# Shaping a minibinder for the AHSA1-like N-terminal domain

Our target is an animal protein containing an Activator of Hsp90 ATPase AHSA1-like N-terminal domain, and the sequence here may cover just that domain. The site is a face of beta strands with adjoining loops, carrying aromatic, acidic and basic side chains.

Here is the target: MAKWGEGDPRWIVEERADAKNVNNWHWTEKNATPWSKERLKSLLKDLEIETDEGKAKITEVTKIDGEAYANNRKAKLIFFYEWVITLEWTGTIKDDDKVWKGKIEIPNLSEENDAHEVNVVVTADKDSEASYKLKQLIRSVGTGLIREKMGQYIKELRQGSCFLHIM

And here is our starting minibinder, 78 residues long: DDDLEEEFLAMFRKFFKQAAGLSVDELESLEKRAMKRFREEFGDDDDDEDAEFFQFFMRMFRIKMRMKIRRAAKREQQ

Predicted structure:
Amino acid sequence: MAKWGEGDPRWIVEERADAKNVNNWHWTEKNATPWSKERLKSLLKDLEIETDEGKAKITEVTKIDGEAYANNRKAKLIFFYEWVITLEWTGTIKDDDKVWKGKIEIPNLSEENDAHEVNVVVTADKDSEASYKLKQLIRSVGTGLIREKMGQYIKELRQGSCFLHIM
Amino acid sequence: DDDLEEEFLAMFRKFFKQAAGLSVDELESLEKRAMKRFREEFGDDDDDEDAEFFQFFMRMFRIKMRMKIRRAAKREQQ
């Protein structure tokens, strides 16, 4: 029989002492999608990205597409999530009041990968020397900030924030 | 019994690793083969809790494969 096993800590299996009380109520699954969408929106909206050359801000979270689930089985919590996220940004170059706009796409946030491996794709609505510089600052500094927020979401999901009202 | 979850997750990791870079048609074929493999390996468990867990994993696998297929379809349109 073929063994499929080797541990990958990014595939979430978590045992909790308080899960014994949950097992007495026989439940297997929580849909974490609504909580996740609200939390991802709050973590990302209004995020500011600043360098010596200029600044940008995430002004809207226009798409959070996907699902998230947590399963409680035999006092173990197992988490699945997969997200596609689209953001809008605005930005300005230092000493210039013209505002530039564009999008940030996160094509895949899932438990298959670490938050620090998340791909972040940056585009601008119009091409110019200024918007190119703003895309570069978002790619160079903004990616890390976004990945940090994704890590915070994952940490909160794993801590069972979606289960607080059920337990 | 204690390693059933790890067995499922290991199989997911193996199939999702194979999924990287595949076309829509290849992903659909992979999904079909993987679902058949999961049913053969785990589908005749008499334990109610294990059967519920298997159904949960099957649903999660399908959700994730559908997302991968949607992404592949978008790439192929470009």
């Amino acid at each position: 029989m073929a063994k499929w096993g080797e541990g990958d800590p990014r595939w979430i299996v978590e045992e909790r002492a308080d899960a014994k009380n949950v097992n007495n109520w026989h439940w297997t699954e929580k849909n974490a999608t609504p909580w996740s969408k609200e939390r991802l929106k709050s973590l990302l909206k209004d995020l500011e990205i600043e360098t010596d050359e200029g600044k940008a801000k995430i002004t809207e979270v226009t798409k959070i597409d996907g699902e998230a689930y947590a399963n409680n089985r035999k006092a173990k919590l197992i988490f699945f999530y997969e997200w596609v996220i689209t953001l809008e940004w605005t930005g300005t170059i230092k000493d210039d009041d013209k505002v530039w706009k564009g999008k940030i796409e996160i094509p895949n946030l899932s438990e298959e990968n670490d938050a620090h491996e998340v791909n972040v794709v940056v585009t601008a609505d119009k091409d110019s020397e200024a918007s190119y510089k703003l895309k570069q600052l978002i790619r160079s500094v903004g990616t890390g900030l976004i990945r940090e927020k994704m890590g915070q979401y994952i940490k909160e999901l794993r801590q069972g924030s979606c289960f607080l009202h059920i337990m | 019994d204690d390693d059933l979850e790890e067995e499922f997750l290991a199989m997911f990791r193996k199939f999702f690793k194979q999924a990287a870079g595949l076309s829509v048609d290849e992903l659909e074929s992979l999904e079909k083969r993987a679902m058949k493999r999961f049913r053969e390996e785990f589908g005749d468990d008499d334990d109610d809790e294990d059967a519920e867990f298997f159904q949960f994993f099957m649903r999660m696998f399908r959700i994730k494969m559908r997302m991968k297929i949607r992404r592949a379809a978008k790439r192929e349109q470009q």

The binder meets the target through its first and third helices. Each trial makes one or more swaps in the best design so far, which we call the parent. All structures and outcomes here are predictions, with no affinity measurements behind them.

## Trial 1

We begin with Asp1Gln + Met11Pro + Glu49Asp + Met67Ser, which is predicted to impair binding. In the parent, binder Glu49 rests against target Lys74, and binder Met67 covers target Gly66 and Glu82. The other two positions hardly engage. The variant cannot be placed reliably, so we can only infer a cause: proline may disrupt helix 1, or serine may be too small to replace methionine.

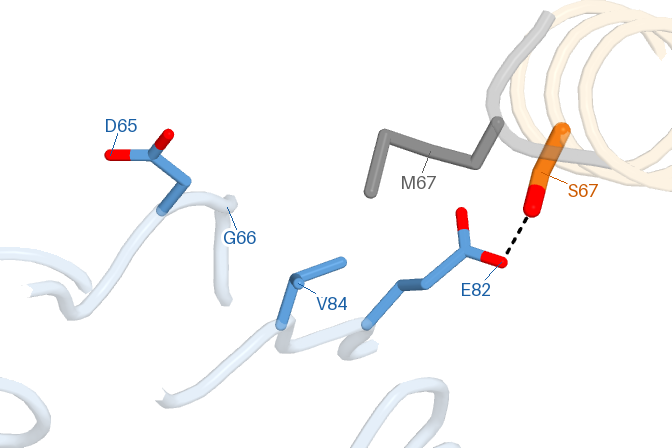
Met67Ser is shown near target Asp65, Gly66, Glu82 and Val84, with the old side chain gray, the new one orange and target residues blue. Only one of the repeated predictions is pictured each time, with dashes for its possible hydrogen bonds; some don't hold up in repeat predictions, and the text doesn't count them.

## Trial 2

Phe16Lys + Asp47Asn + Phe56Gly + Arg71Lys ranks about level with the parent, which we keep. Glycine gives up binder Phe56's packing against target Glu29, Tyr69, Asn71 and Phe80, and the binder shifts. Meanwhile its new Lys16 and Lys71 form salt bridges with target Glu111 and Glu82, respectively. Those charge pairs may offset the missing ring.

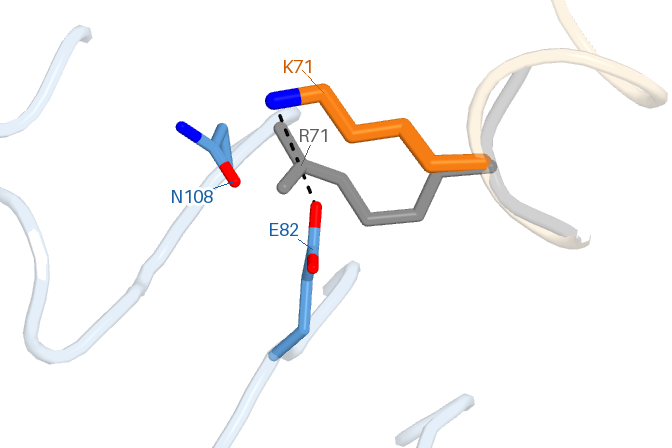
Arg71Lys appears beside target Glu82 and Asn108, with the old binder laid onto the new pose.

## Trial 3

Phe56Asn + Lys68Pro + Arg71His is computed to be highly unfavorable. These swaps replace the binder's ring against target Phe80, its lysine paired with target Glu112, and its arginine against target Asn108. No dependable pose emerges. Proline lacks the backbone hydrogen that a helix needs, making it a suspect, though we cannot separate the effects.

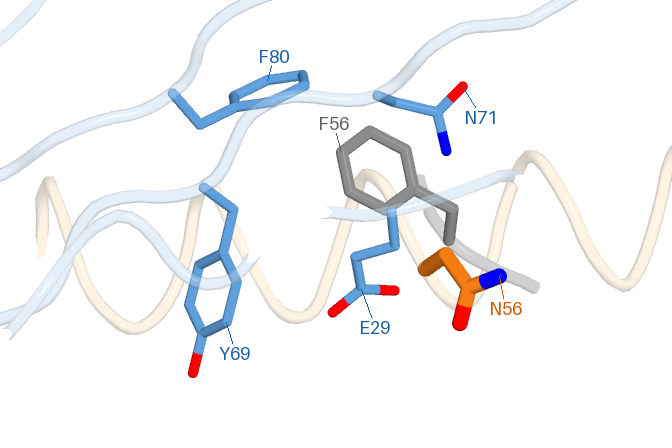
Phe56Asn is overlaid on the parent's pose among target Glu29, Tyr69, Asn71 and Phe80.

## Trial 4

Now a single swap, Lys64Glu, which is predicted to destabilize the complex severely. Binder Lys64 reaches from helix 3 to pair with target Glu82, Glu111 and Glu112, and hydrogen-bonds to the backbone of target Tyr81. Glutamate would put a negative charge into that acidic cluster. Repulsion plausibly explains why the variant finds no convincing placement.

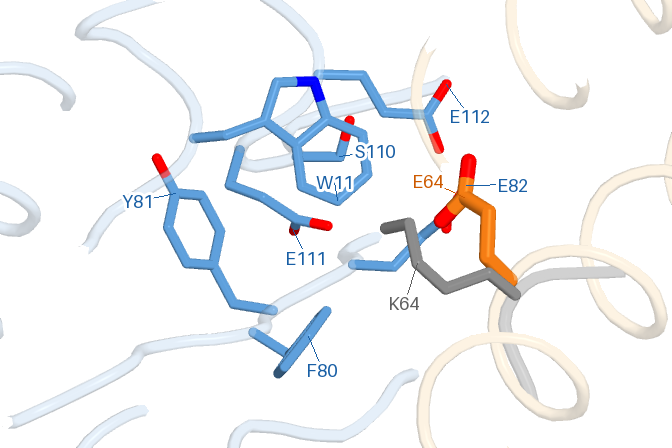
Lys64Glu is overlaid on the parent's pose near target Tyr81, Glu82, Glu111 and Glu112.

## Trial 5

With Asp47Glu + Glu49Met + Phe53Asp + Phe56Gln, the design ranks far lower. The parent's Phe53 lies against target Asn71, Arg73 and Ile78, and its Phe56 covers the neighboring surface, one helical turn along. Making both polar probably sacrifices too much nonpolar packing, although the other swaps may contribute and the new pose is uncertain.

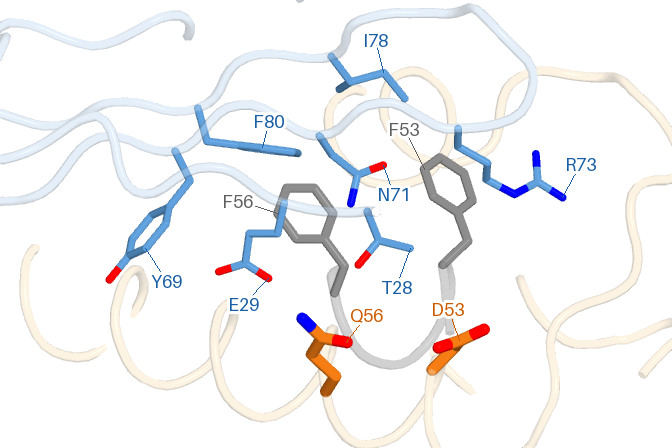
Phe53Asp + Phe56Gln is overlaid on the parent's pose by target Tyr69, Asn71, Arg73, Ile78 and Phe80.

## Trial 6

Ala10Val leaves predicted binding essentially unchanged, and we keep alanine. This helix 1 residue only grazes target Trp4, and valine makes no lasting contact. Extra nonpolar bulk seems to offer little where it has nothing to rest against.

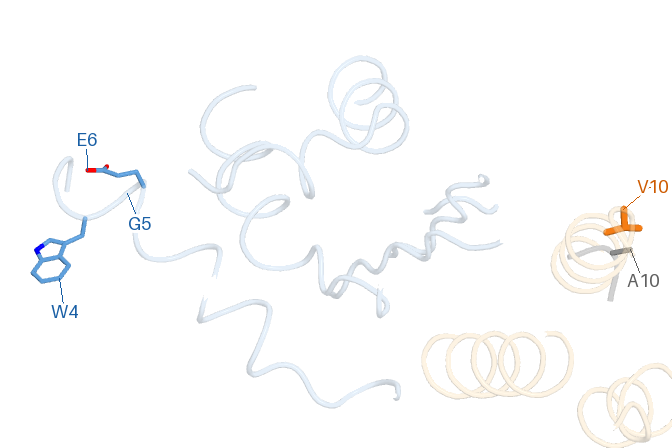
Ala10Val is shown with target Trp4, Gly5 and Glu6.

## Trial 7

Next comes Lys68Glu, which is predicted to impair binding. The parent's Lys68 forms a salt bridge with target Glu112, whereas the variant has no well-defined pose. We are one turn from binder position 64, and the likely explanation is similar: an attraction to the acidic loop becomes a repulsion.

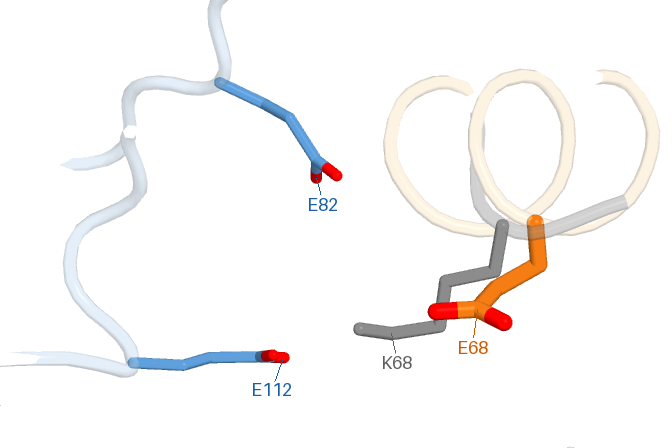
Lys68Glu appears alongside target Glu82 and Glu112.

## Trial 8

Met11Leu + Phe16Met + Phe56Tyr + Met67Ile is computed to be roughly neutral, so the parent stays. Binder Met16 touches target Glu112 as phenylalanine did, and binder Ile67 retains contact with target Glu82. In a shifted pose, binder Tyr56 leaves target Tyr69 and Phe80, meets target Trp27 and hydrogen-bonds to target Asn71. These conservative swaps appear to trade comparable contacts.

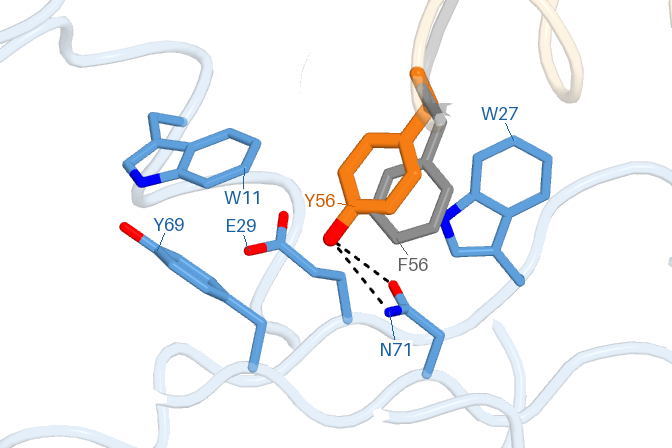
Phe56Tyr is shown with target Trp27, Glu29, Tyr69 and Asn71, the old binder superimposed on the new pose.

## Trial 9

Glu49Arg + Phe56Ala + Lys68Asp ranks lower. The binder adopts a different pose, with its Ala56 against target Trp27. Its positions 49 and 68, formerly touching target Lys74 and Glu112, now have no steady partners. Aspartate at 68 echoes the charge reversal in trial 7, but we cannot assign it the whole loss.

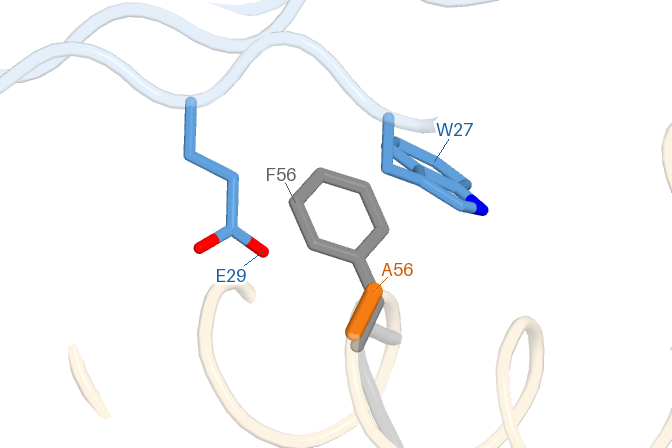
Phe56Ala is shown near target Trp27 and Glu29, with the old binder laid onto the new pose.

## Trial 10

Glu5Arg makes little difference to the ranking and is not retained. Binder Glu5 forms a salt bridge with target Arg73. Its replacement sits near the like charges of target Arg73 and Lys76, yet packs against that lysine and target Ile78. Perhaps packing compensates, or water screens the charges near this end of helix 1.

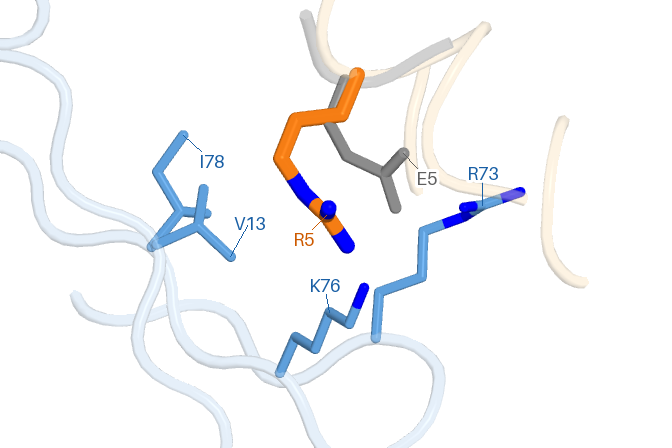
Glu5Arg appears with target Val13, Arg73, Lys76 and Ile78.

## Trial 11

For Ile63Lys, predicted binding is about the same, and isoleucine stays. Binder Ile63 lies across target Glu67 and Tyr69. Lysine forms a salt bridge to the first and a hydrogen bond to the second, while binder Leu9 loses target Phe80. New polar contacts need not bring a net gain, possibly because their partners must shed water.

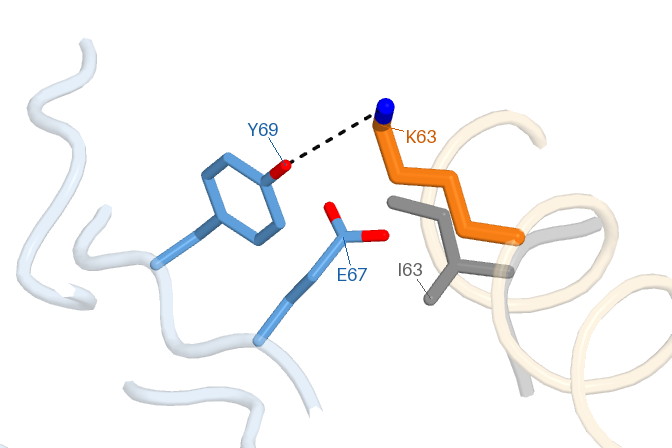
Ile63Lys is drawn beside target Glu67 and Tyr69.

## Trial 12

Arg13His + Glu49Asp + Arg71Tyr is predicted to improve binding greatly, and it becomes the parent. Where binder Arg13 merely brushed target Asp8, histidine nestles against target Glu111 and Glu112 and hydrogen-bonds to the former. The shorter acid at binder position 49 trades target Lys74 for Arg73, making a salt bridge and a backbone hydrogen bond. Binder position 71 moves from target Asn108 to Pro107, a natural partner for an aromatic ring. Each swap could help, and this trial cannot divide the credit.

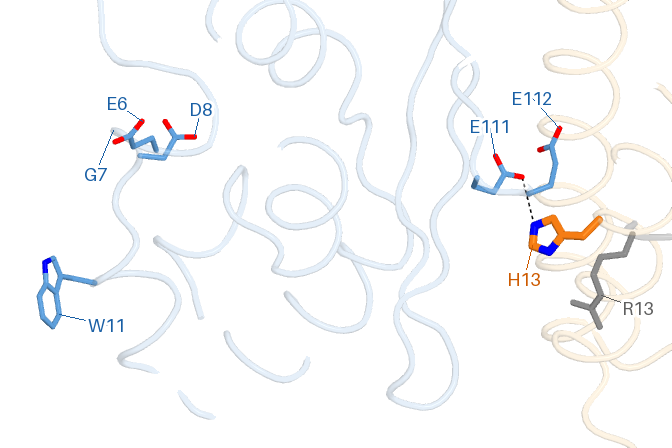
Arg13His is shown among target Asp8, Trp11, Glu111 and Glu112.

## Trial 13

On this parent, Phe56Lys is computed to be strongly unfavorable. The ring's contacts with target Glu29, Tyr69, Asn71 and Phe80 give way to lysine resting on target Trp27. The binder shifts, and its Leu9 loses target Phe80. A flexible, charged chain seems a poor match for this aromatic patch. Still, glycine was tolerated alongside other swaps in trial 2, so the need for a ring apparently depends on context.

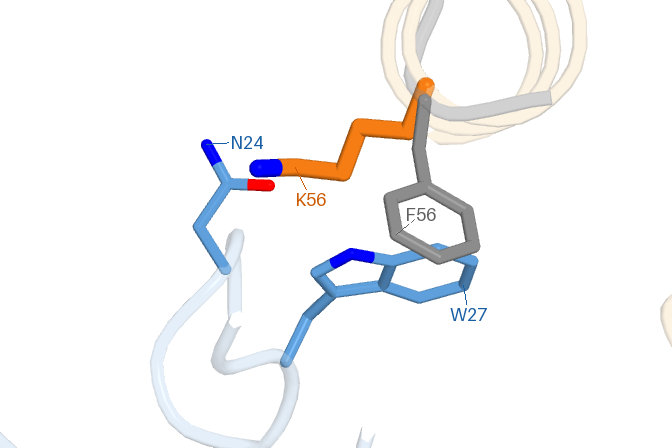
Phe56Lys appears near target Asn24 and Trp27, the old binder superimposed on the new pose.

## Trial 14

Phe12Asp + Phe56Leu + Arg70Asn ranks far below the parent. Both binder phenylalanines touch target Phe80, and binder Arg70 pairs with target Asp65. We have no trustworthy pose for the variant. A charge beside the target's ring, reduced packing and a lost salt bridge could all contribute.

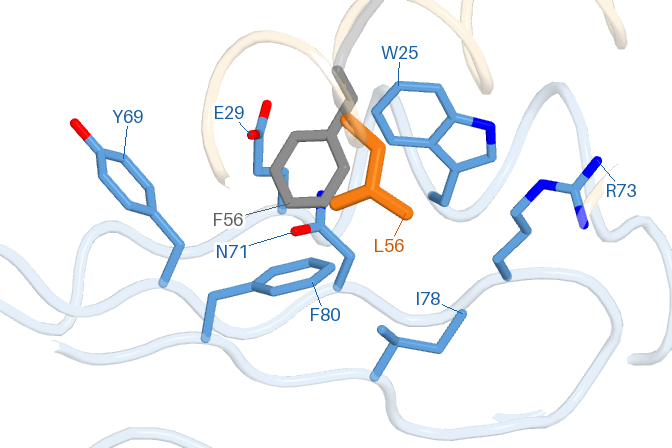
Phe56Leu is drawn with target Glu29, Tyr69, Asn71 and Phe80.

## Trial 15

Tyr71Met is predicted to destabilize the complex. Methionine keeps tyrosine's contact with target Pro107 and even adds target Val84. Elsewhere, however, binder His13 loses its packing against target Glu111 and Glu112. Tyrosine is thus preferred over methionine, though the local contacts alone do not explain why.

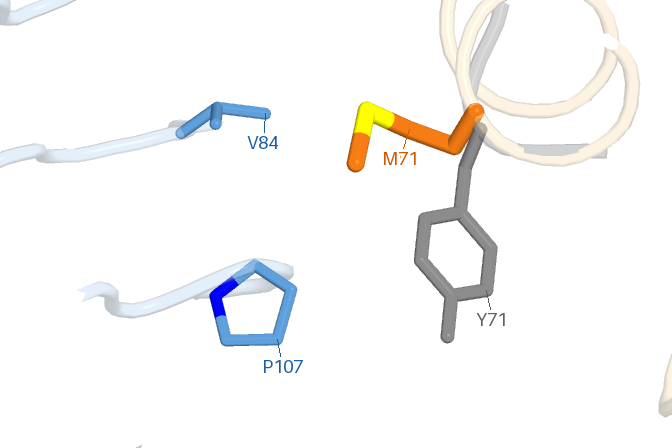
Tyr71Met is shown by target Val84 and Pro107, with the old binder laid onto the new pose.

## Trial 16

Lys68Arg is computed to be favorable, and we carry it forward. Like the parent's lysine, arginine forms salt bridges with target Glu82 and Glu112. Its broader charged group may span those acids more comfortably. The benefit could also be indirect, since binder Tyr71 exchanges its contact with target Pro107 for hydrogen bonds to target Lys63 and Asp65.

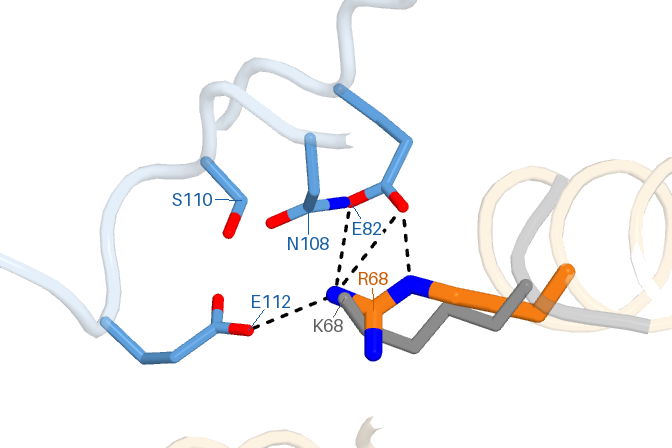
Lys68Arg appears among target Glu82, Asn108, Ser110 and Glu112.

## Trial 17

His13Thr + Phe53Tyr + Met60Val + Lys64Arg is predicted to impair binding sharply. The parent's His13 and Lys64 engage the target's acidic loop, its Phe53 meets target Arg73 and Ile78, and its Met60 covers target Tyr69 and Phe80. The variant's placement is unresolved. Valine may lack methionine's reach, or arginine may crowd the lysine site, but neither swap is tested alone.

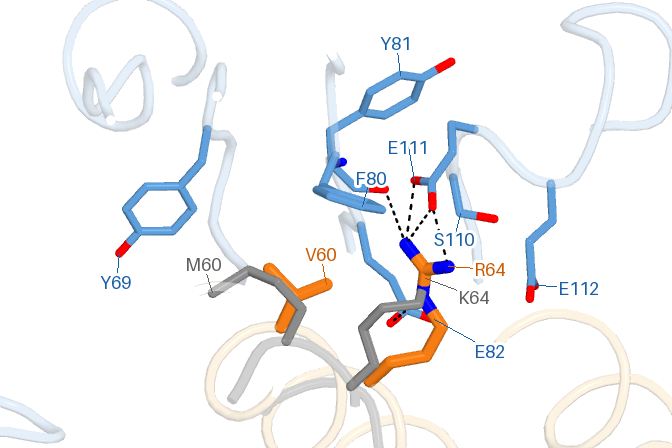
Met60Val + Lys64Arg is shown with target Tyr69, Phe80, Glu82, Glu111 and Glu112.

## Trial 18

Phe16Met + Asp50Asn + Phe57Ile + Met67Ile is predicted to stabilize the complex and becomes the parent. Binder Met16 and Ile57 preserve contacts with target Glu112 and Phe80, respectively. Binder Asn50 replaces a salt bridge to target Arg73 with a hydrogen bond, and binder Ile67 covers a narrower patch, at target Gly66 and Glu82.

Elsewhere, binder His13, Lys17 and Lys64 gain hydrogen bonds to target Glu111, Asn113 and the Tyr81 backbone, while binder Tyr71 loses those from trial 16. The helices may simply sit better overall, with no single swap identifiable as the cause.

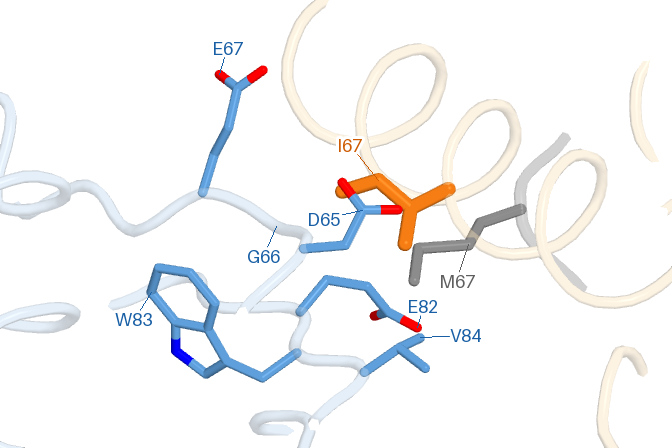
Met67Ile is drawn near target Asp65, Gly66, Glu82, Trp83 and Val84.

## What this target wants

The best design comes from trial 18 and ranks far higher than the start. It carries Arg13His + Phe16Met + Glu49Asp + Asp50Asn + Phe57Ile + Met67Ile + Lys68Arg + Arg71Tyr.

Here is its sequence: DDDLEEEFLAMFHKFMKQAAGLSVDELESLEKRAMKRFREEFGDDDDDDNAEFFQFIMRMFRIKMRIRIRYAAKREQQ

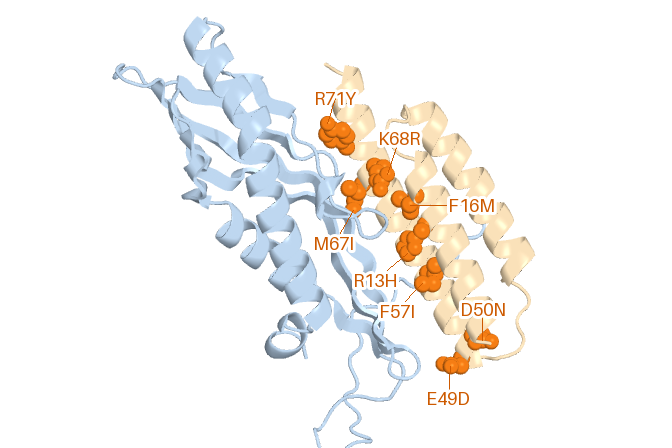
The whole final complex shows the target in pale blue and the binder in pale orange, with side chains that differ from the start as orange spheres.

So what do the predictions favor? First, they favor positive charge facing target Glu82, Glu111 and Glu112, with lysine at binder position 64 and arginine at 68. Single swaps support the charge preference at both positions.

Second, they favor nonpolar cover over target Tyr69, Ile78 and Phe80, supplied by binder Leu9, Phe12, Phe53, Phe56, Ile57 and Met60. Of these, only position 56 is tested alone.

Around that center, they favor binder His13 against the acidic loop and binder Asp49 beside target Arg73, though these arrive together with Tyr71. That tyrosine, which ends up against target Val84, Glu105 and Pro107, outranks methionine. The swaps tried at binder positions 5, 10 and 63 matter little.

Finally, the predictions argue against acids at binder positions 64 and 68 and against lysine at 56. More tentatively, they discourage prolines within the helices and making several of the binder's contacting aromatics polar at once.